# Nanobody edits against a bacterial VOC domain-containing protein

Target, a bacterial VOC domain-containing protein: MSDLGLTHIALEVTDIDKSIEFYQKYARMKIVHRRVDEKTQVDVAWISDLTRPFVIVLLKMPKIKGKLLPQSHLGVALESREMVDLYCQEASAEGLLIDGPNDWGFPVGYWAYLQDPDGHTLEISFGQMIKFTVEQSI

Starting nanobody, numbered sequentially rather than by an antibody scheme: EVQLVESGGGVVQPGGSLRLSCVASRIDLSDNILAWYRQTPGNQRDWLATIGTSGSTRYADSVKGRFTVSRDNAKNTVYLQMNSLRPEDTALYYCRDNGGSYWGQGTLVTVSS

Computed backbone of the complex, before any changes:
Amino acid sequence: MSDLGLTHIALEVTDIDKSIEFYQKYARMKIVHRRVDEKTQVDVAWISDLTRPFVIVLLKMPKIKGKLLPQSHLGVALESREMVDLYCQEASAEGLLIDGPNDWGFPVGYWAYLQDPDGHTLEISFGQMIKFTVEQSI
Amino acid sequence: EVQLVESGGGVVQPGGSLRLSCVASRIDLSDNILAWYRQTPGNQRDWLATIGTSGSTRYADSVKGRFTVSRDNAKNTVYLQMNSLRPEDTALYYCRDNGGSYWGQGTLVTVSS
Repeated sequence: MSDLGLTHIALEVTDIDKSIEFYQKYARMKIVHRRVDEKTQVDVAWISDLTRPFVIVLLKMPKIKGKLLPQSHLGVALESREMVDLYCQEASAEGLLIDGPNDWGFPVGYWAYLQDPDGHTLEISFGQMIKFTVEQSI
Repeated sequence: EVQLVESGGGVVQPGGSLRLSCVASRIDLSDNILAWYRQTPGNQRDWLATIGTSGSTRYADSVKGRFTVSRDNAKNTVYLQMNSLRPEDTALYYCRDNGGSYWGQGTLVTVSS
């Protein structure tokens, strides 16, 4: 069995366990692979929501060189506007809410931007219907 | 499917305490993040507290210092210890795994003199 297409994005992080907790909480991710890379000695985790063969690769660095700022972000869908609101409440309590919730309607949806421990942007949303849009191109 | 069943609600006087339980099935609590929410009639649900996979905890300001979330992995159960209860804590209380899509029936807490 071999991979095809888009399989990952890599993020530099300073505290891999803290990053894992963030993406487990706000992006419903699980650890699917963990190692210390033999050539670079970098601590590495692969996390996935298990909905498709796609991972976020977390690379531990003492200092990161770039961030996903709000116009560059990862996006995840939640099942309802209520869940977006509830995640925003928790993120706000942790000082991690950048923007939202905002209601832009289809195809943008009901969305918010969260900041991960290293300043990478995660969008949470409802109502973008990405699966529907992609399926119209098959 | 994952199921989370809340219990332990009841009627209590102001200043009193209750411990709520959330029993999980078909998930391993050591691998899942759980959170407690509450809802008053006519209002949206409010987040209260989260317990992470490492046992780390976070609380909404409205309950910090009064409520404590904990877990017992042997019983696959998460608890919410509620102390110094106030009338405004009257609500239907729910637990939820972070990846779940469904709400249970909840457990009713009534704080009144």

All structures and effects on binding are computed, not measured, and may be mistaken.

## D to E at position 31, G to D at position 99, S to N at position 101

This mutant ranks worse than the starting nanobody, which serves as the template. In the template, D31 in CDR1 grazes target K30, while in CDR3, G99 grazes target R28 and S101 rests against target E79. An acid near R28 might seem attractive, but the mutant cannot be placed reliably on the target, so its new contacts are unknown.

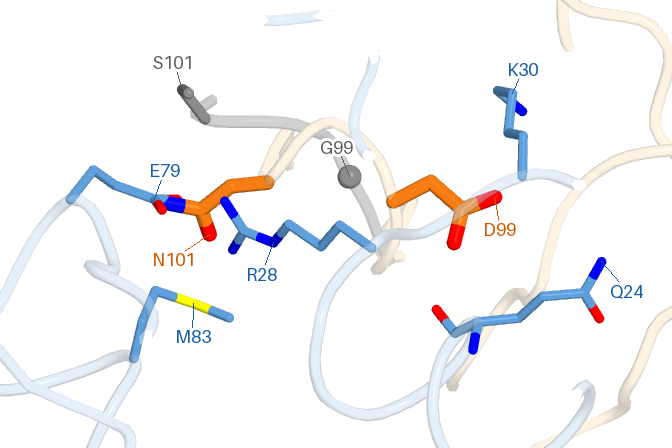
G to D at position 99 and S to N at position 101, overlaid on the template's pose near target R28 and E79, with old side chains gray, new ones orange and target residues blue. Dashes in these pictures mark polar contacts in a single prediction; the text goes by what most predictions agree on, which may be fewer bonds.

## R to A at position 96, G to D at position 100

Computed binding goes down. R96 in CDR3 forms a salt bridge with target E79 and lies against M83, despite the nearby positive charge of R28. Alanine cannot make that bridge, and D100 adds an acid where glycine skirts target R28 and E79. Either could matter, but the mutant's pose is uncertain.

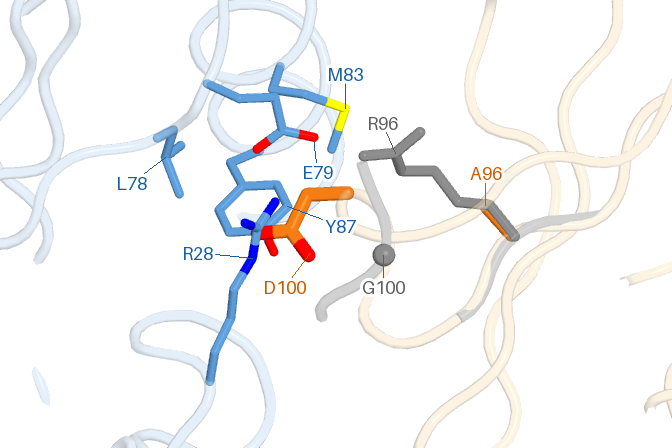
R to A at position 96 and G to D at position 100, overlaid on the template's pose near target R28, E79 and M83.

## T to F at position 53, S to A at position 56, R to N at position 96

These edits are predicted to impair binding. They remove the CDR2 hydroxyls of T53 and S56, which hydrogen-bond to target Q24 and E21 respectively, along with the charge that pairs with target E79. No dependable pose emerges to show which loss counts.

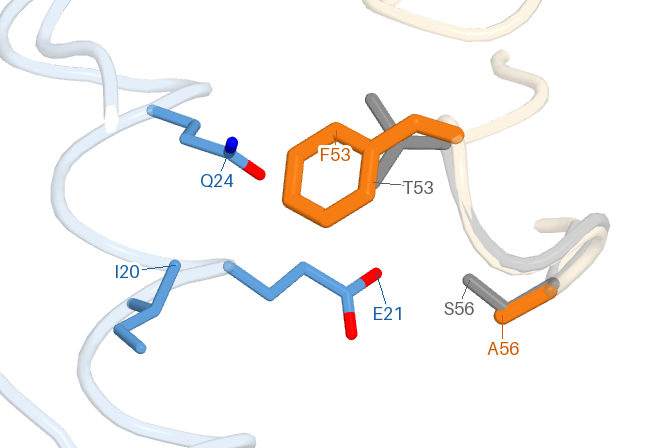
T to F at position 53 and S to A at position 56, overlaid on the template's pose near target E21 and Q24.

## D to E at position 31

On its own, this edit is predicted to be damaging, and the binding mode becomes uncertain. It keeps the charge and adds one methylene to a residue that only brushes target K30. The contacts do not explain the result.

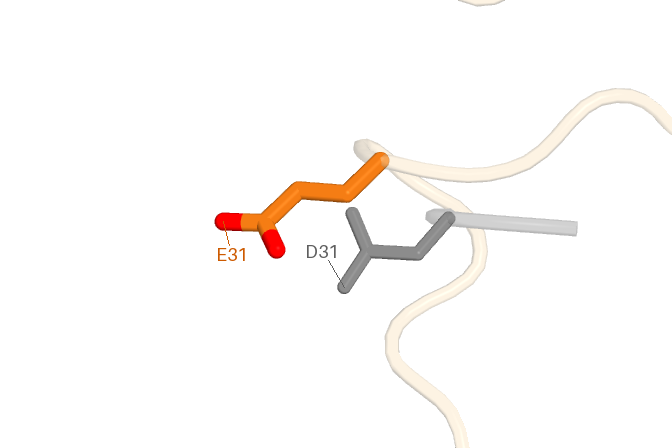
D to E at position 31, with no target residue close enough to be drawn.

## S to L at position 56, G to Y at position 99

Predicted affinity is lower. Leucine cannot reproduce the hydrogen bond from S56 to target E21, and tyrosine puts a ring where glycine sits beside target R28. Lost bonding or crowding is plausible, though there is no reliable pose to confirm either.

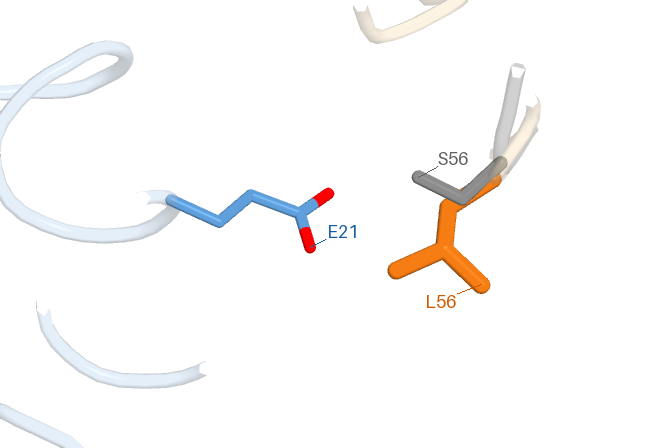
S to L at position 56, overlaid on the template's pose beside target E21.

## S to T at position 56

The mutant ranks worse and has no trustworthy pose. Threonine retains a hydroxyl that could bond to target E21, so a hydroxyl alone appears insufficient. Its branched shape may fit this spot less well than serine.

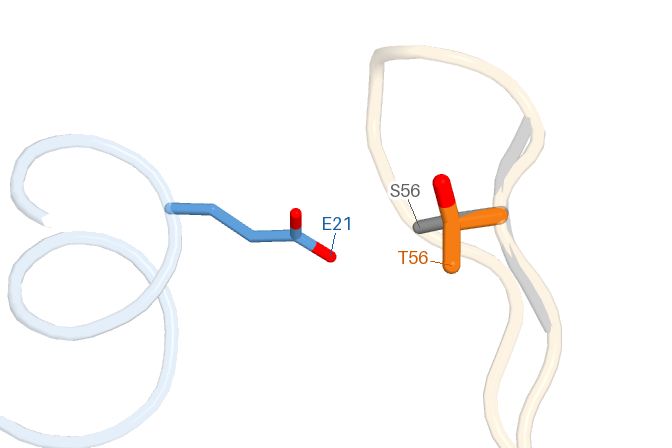
S to T at position 56, overlaid on the template's pose beside target E21.

## G to S at position 99, S to G at position 101

Computed binding falls with this CDR3 exchange. It adds a side chain near target R28 and deletes the one resting on target E79. Moving a glycine can also change which shapes a loop adopts, but the mutant's placement is too uncertain to tell.

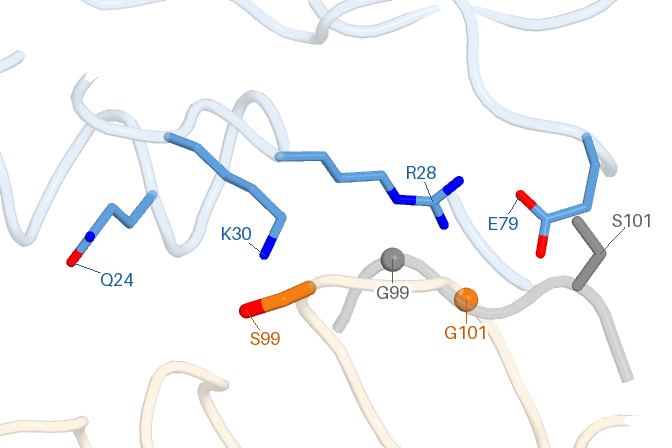
G to S at position 99 and S to G at position 101, overlaid on the template's pose near target R28 and E79.

## I to L at position 33, S to A at position 56

The pair is predicted to be damaging. I33 in CDR1 lies against target Q24 and K25, and leucine offers the same bulk with different branching. Alanine gives up the hydrogen bond to target E21. The pose is unresolved, and neither edit can be singled out.

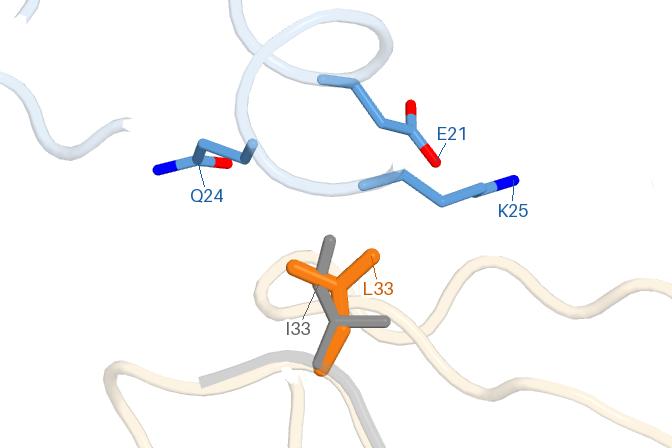
I to L at position 33, overlaid on the template's pose near target E21, Q24 and K25.

## I to L at position 33, S to N at position 101

Predicted affinity is lower than the template's. Both edits alter side chains that lean on the target, position 33 on Q24 and K25 and position 101 on E79. With no dependable pose, the cause stays open, and the starting nanobody remains the template.

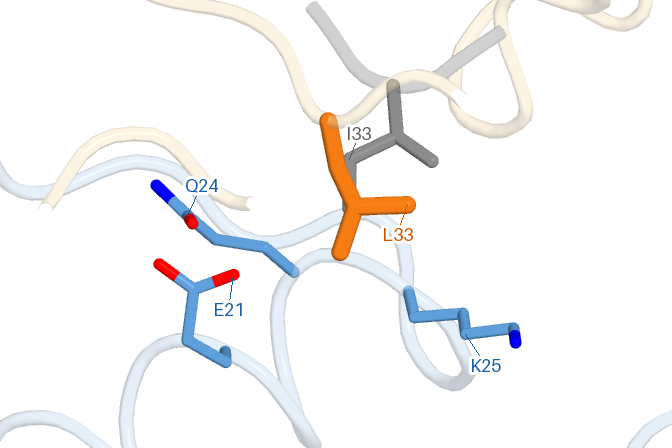
I to L at position 33, with target E21, Q24 and K25.

## I to L at position 33, L to M at position 34, R to Y at position 58

This mutant ranks far better and becomes the template. L33 keeps the contact with target Q24 and K25, and position 34 has no persistent target contact before or after. In CDR2, R58 forms a salt bridge with target E94 but sits near the like charge of K25. Y58 trades that bridge for a hydrogen bond to target E21 and lies against both E21 and E94.

Elsewhere, framework D46 gains a hydrogen bond to target Q89, and T53 loses its bond to target Q24. Reaching both glutamates from position 58 may help, although no edit is isolated. Leucine at position 33, present in two poorer mutants, is tolerated in this combination.

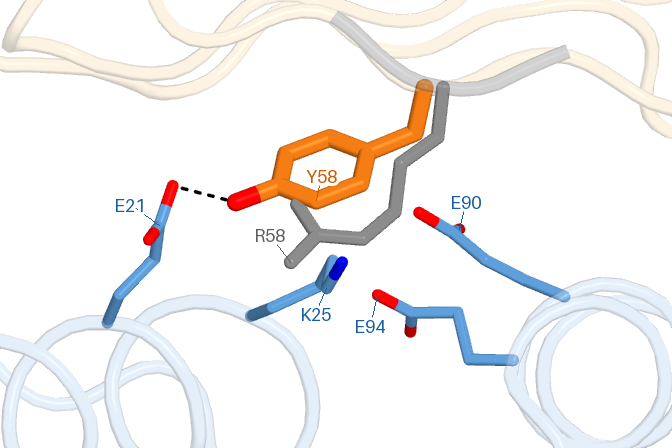
R to Y at position 58, with target E21, K25, E90 and E94.

## L to G at position 33, N to Y at position 98, G to E at position 100

Computed binding goes down sharply. G33 loses the contact with target Q24 and K25. In the template, N98 in CDR3 hydrogen-bonds to the backbone of those two residues and to target Y87, while its own backbone bonds to target R28 and Y87. Y98 rests on Q24 and K25 and bonds to target E90, but retains only the R28 link from that network. E100, like glycine, only skirts target R28 and E79.

Binder D31, W47 and Y58 also lose hydrogen bonds to target K30, E90 and E21 respectively, while R45 gains a backbone bond to target E82. Such scattered changes suggest a shifted interface.

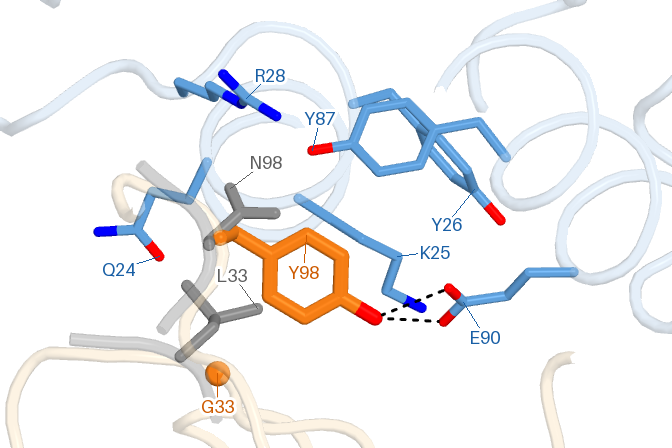
N to Y at position 98 and L to G at position 33, with target Q24, K25, R28, Y87 and E90.

## D to E at position 31, L to F at position 33, N to T at position 98

These edits are predicted to impair binding. E31 preserves a backbone hydrogen bond to target K30, and F33 extends the packing from target Q24 and K25 to E21. T98 keeps the backbone bonds to target R28 and Y87 but loses those made by the asparagine side chain. That loss may outweigh the wider packing, though the edits are not separated.

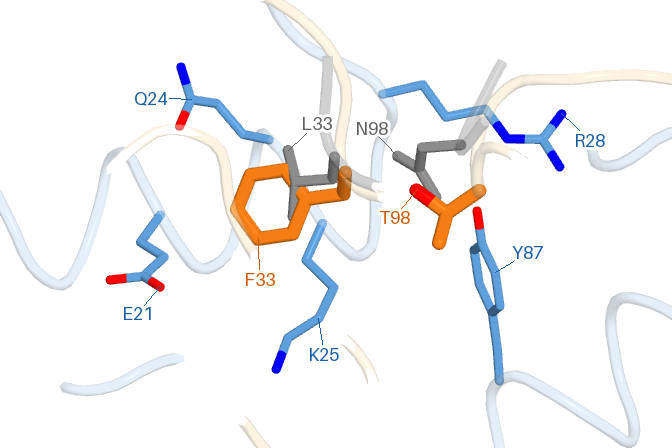
N to T at position 98 and L to F at position 33, with target E21, Q24, K25, R28 and Y87.

## L to E at position 33, N to Y at position 98, S to Y at position 101

Predicted affinity is much lower, and no reliable pose is found. The mutant puts a charge where leucine lies against target Q24 and K25, removes the amide of N98, and adds a ring near target E79. Every mutant lacking N98 fares poorly, but each also alters position 33, so the two effects are entangled.

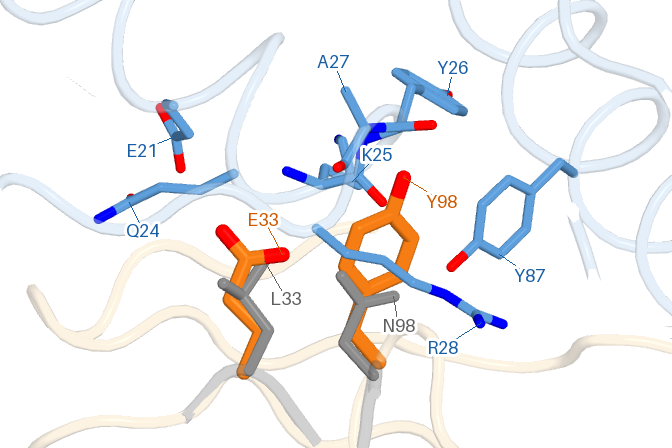
N to Y at position 98 and L to E at position 33, overlaid on the template's pose near target Q24, K25, R28 and Y87.

## S to T at position 101

This edit is predicted to be advantageous and is carried into the template. Threonine, like serine, makes only glancing contact with target E79. Framework W103 gains packing against target E82, while N98 loses its backbone bond to target Y87. The added methyl may adjust how CDR3 sits, since direct contacts do not explain the gain.

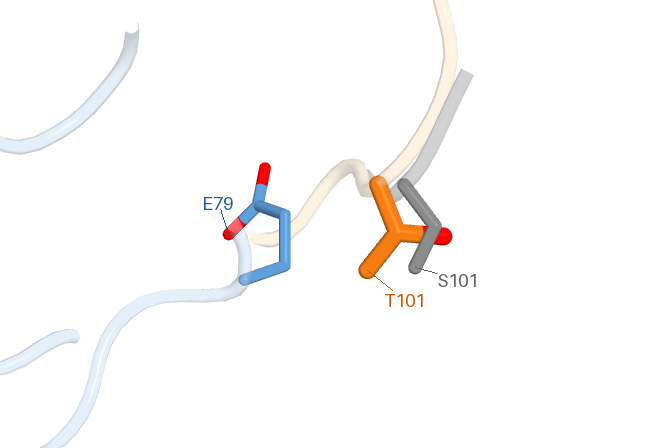
S to T at position 101, beside target E79.

## G to Y at position 52, Y to R at position 58

Computed binding goes up, and both edits are kept. In CDR2, G52 hardly reaches target E21, whereas Y52 lies against E21 and K25. The restored R58 gives up tyrosine's packing on those two residues, stays against target E94, and forms salt bridges with both E21 and E94. S54 gains a hydrogen bond to target E21, and N98 gains one to target K25 and recovers its backbone bond to Y87.

Y52 plausibly takes over the packing role of Y58, leaving arginine to pair with both acids. The benefit of position 58 may therefore depend on its neighbours.

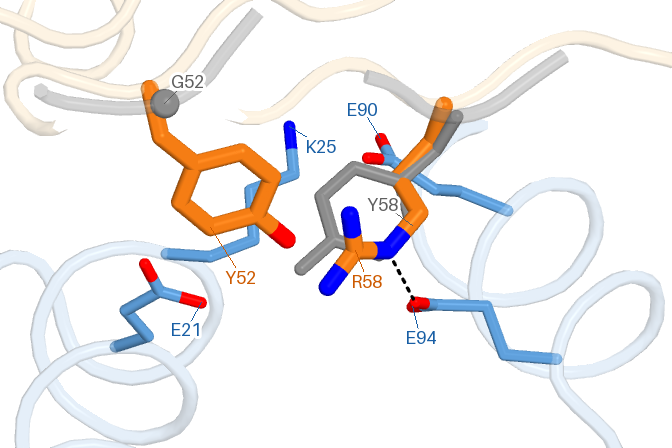
Y to R at position 58 and G to Y at position 52, with target E21, K25, E90 and E94.

## The resulting design and what the target favors

This last mutant is the best overall. It ranks far better than the starting nanobody and has a confidently predicted interface. It differs from the start at L33, M34, Y52 and T101.

Final sequence: EVQLVESGGGVVQPGGSLRLSCVASRIDLSDNLMAWYRQTPGNQRDWLATIYTSGSTRYADSVKGRFTVSRDNAKNTVYLQMNSLRPEDTALYYCRDNGGTYWGQGTLVTVSS

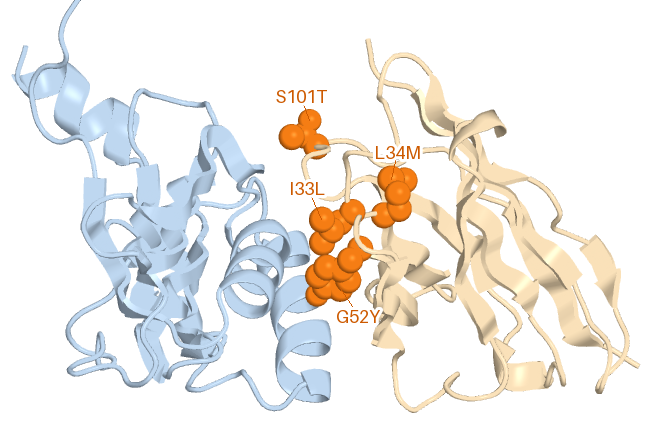
The final complex, with the target pale blue, the binder pale orange and side chains that differ from the start as orange spheres.

The predictions favor a binder that pairs with the acids on this largely helical surface: R58 with target E21 and E94, R96 with target E79, and framework R45 with target E82. They also favor aliphatic L33 against target Q24 and K25, aromatic Y52 against target E21 and K25, and the compact amide of N98 bonding to the target backbone and Y87. A small threonine suits position 101.

Residues left unedited supply much of the rest. Binder Y37 and W103 cover target L86, W47 lies across target Q89, E90 and A93, and D46 and T50 hydrogen-bond to target Q89 and E90 respectively.

The predictions disfavor lengthening D31 or branching S56, each tested alone on the starting nanobody. They also argue against replacing R96, N98 or the glycines at positions 99 and 100, and against glycine, glutamate or phenylalanine at position 33, although that evidence comes only from combined edits.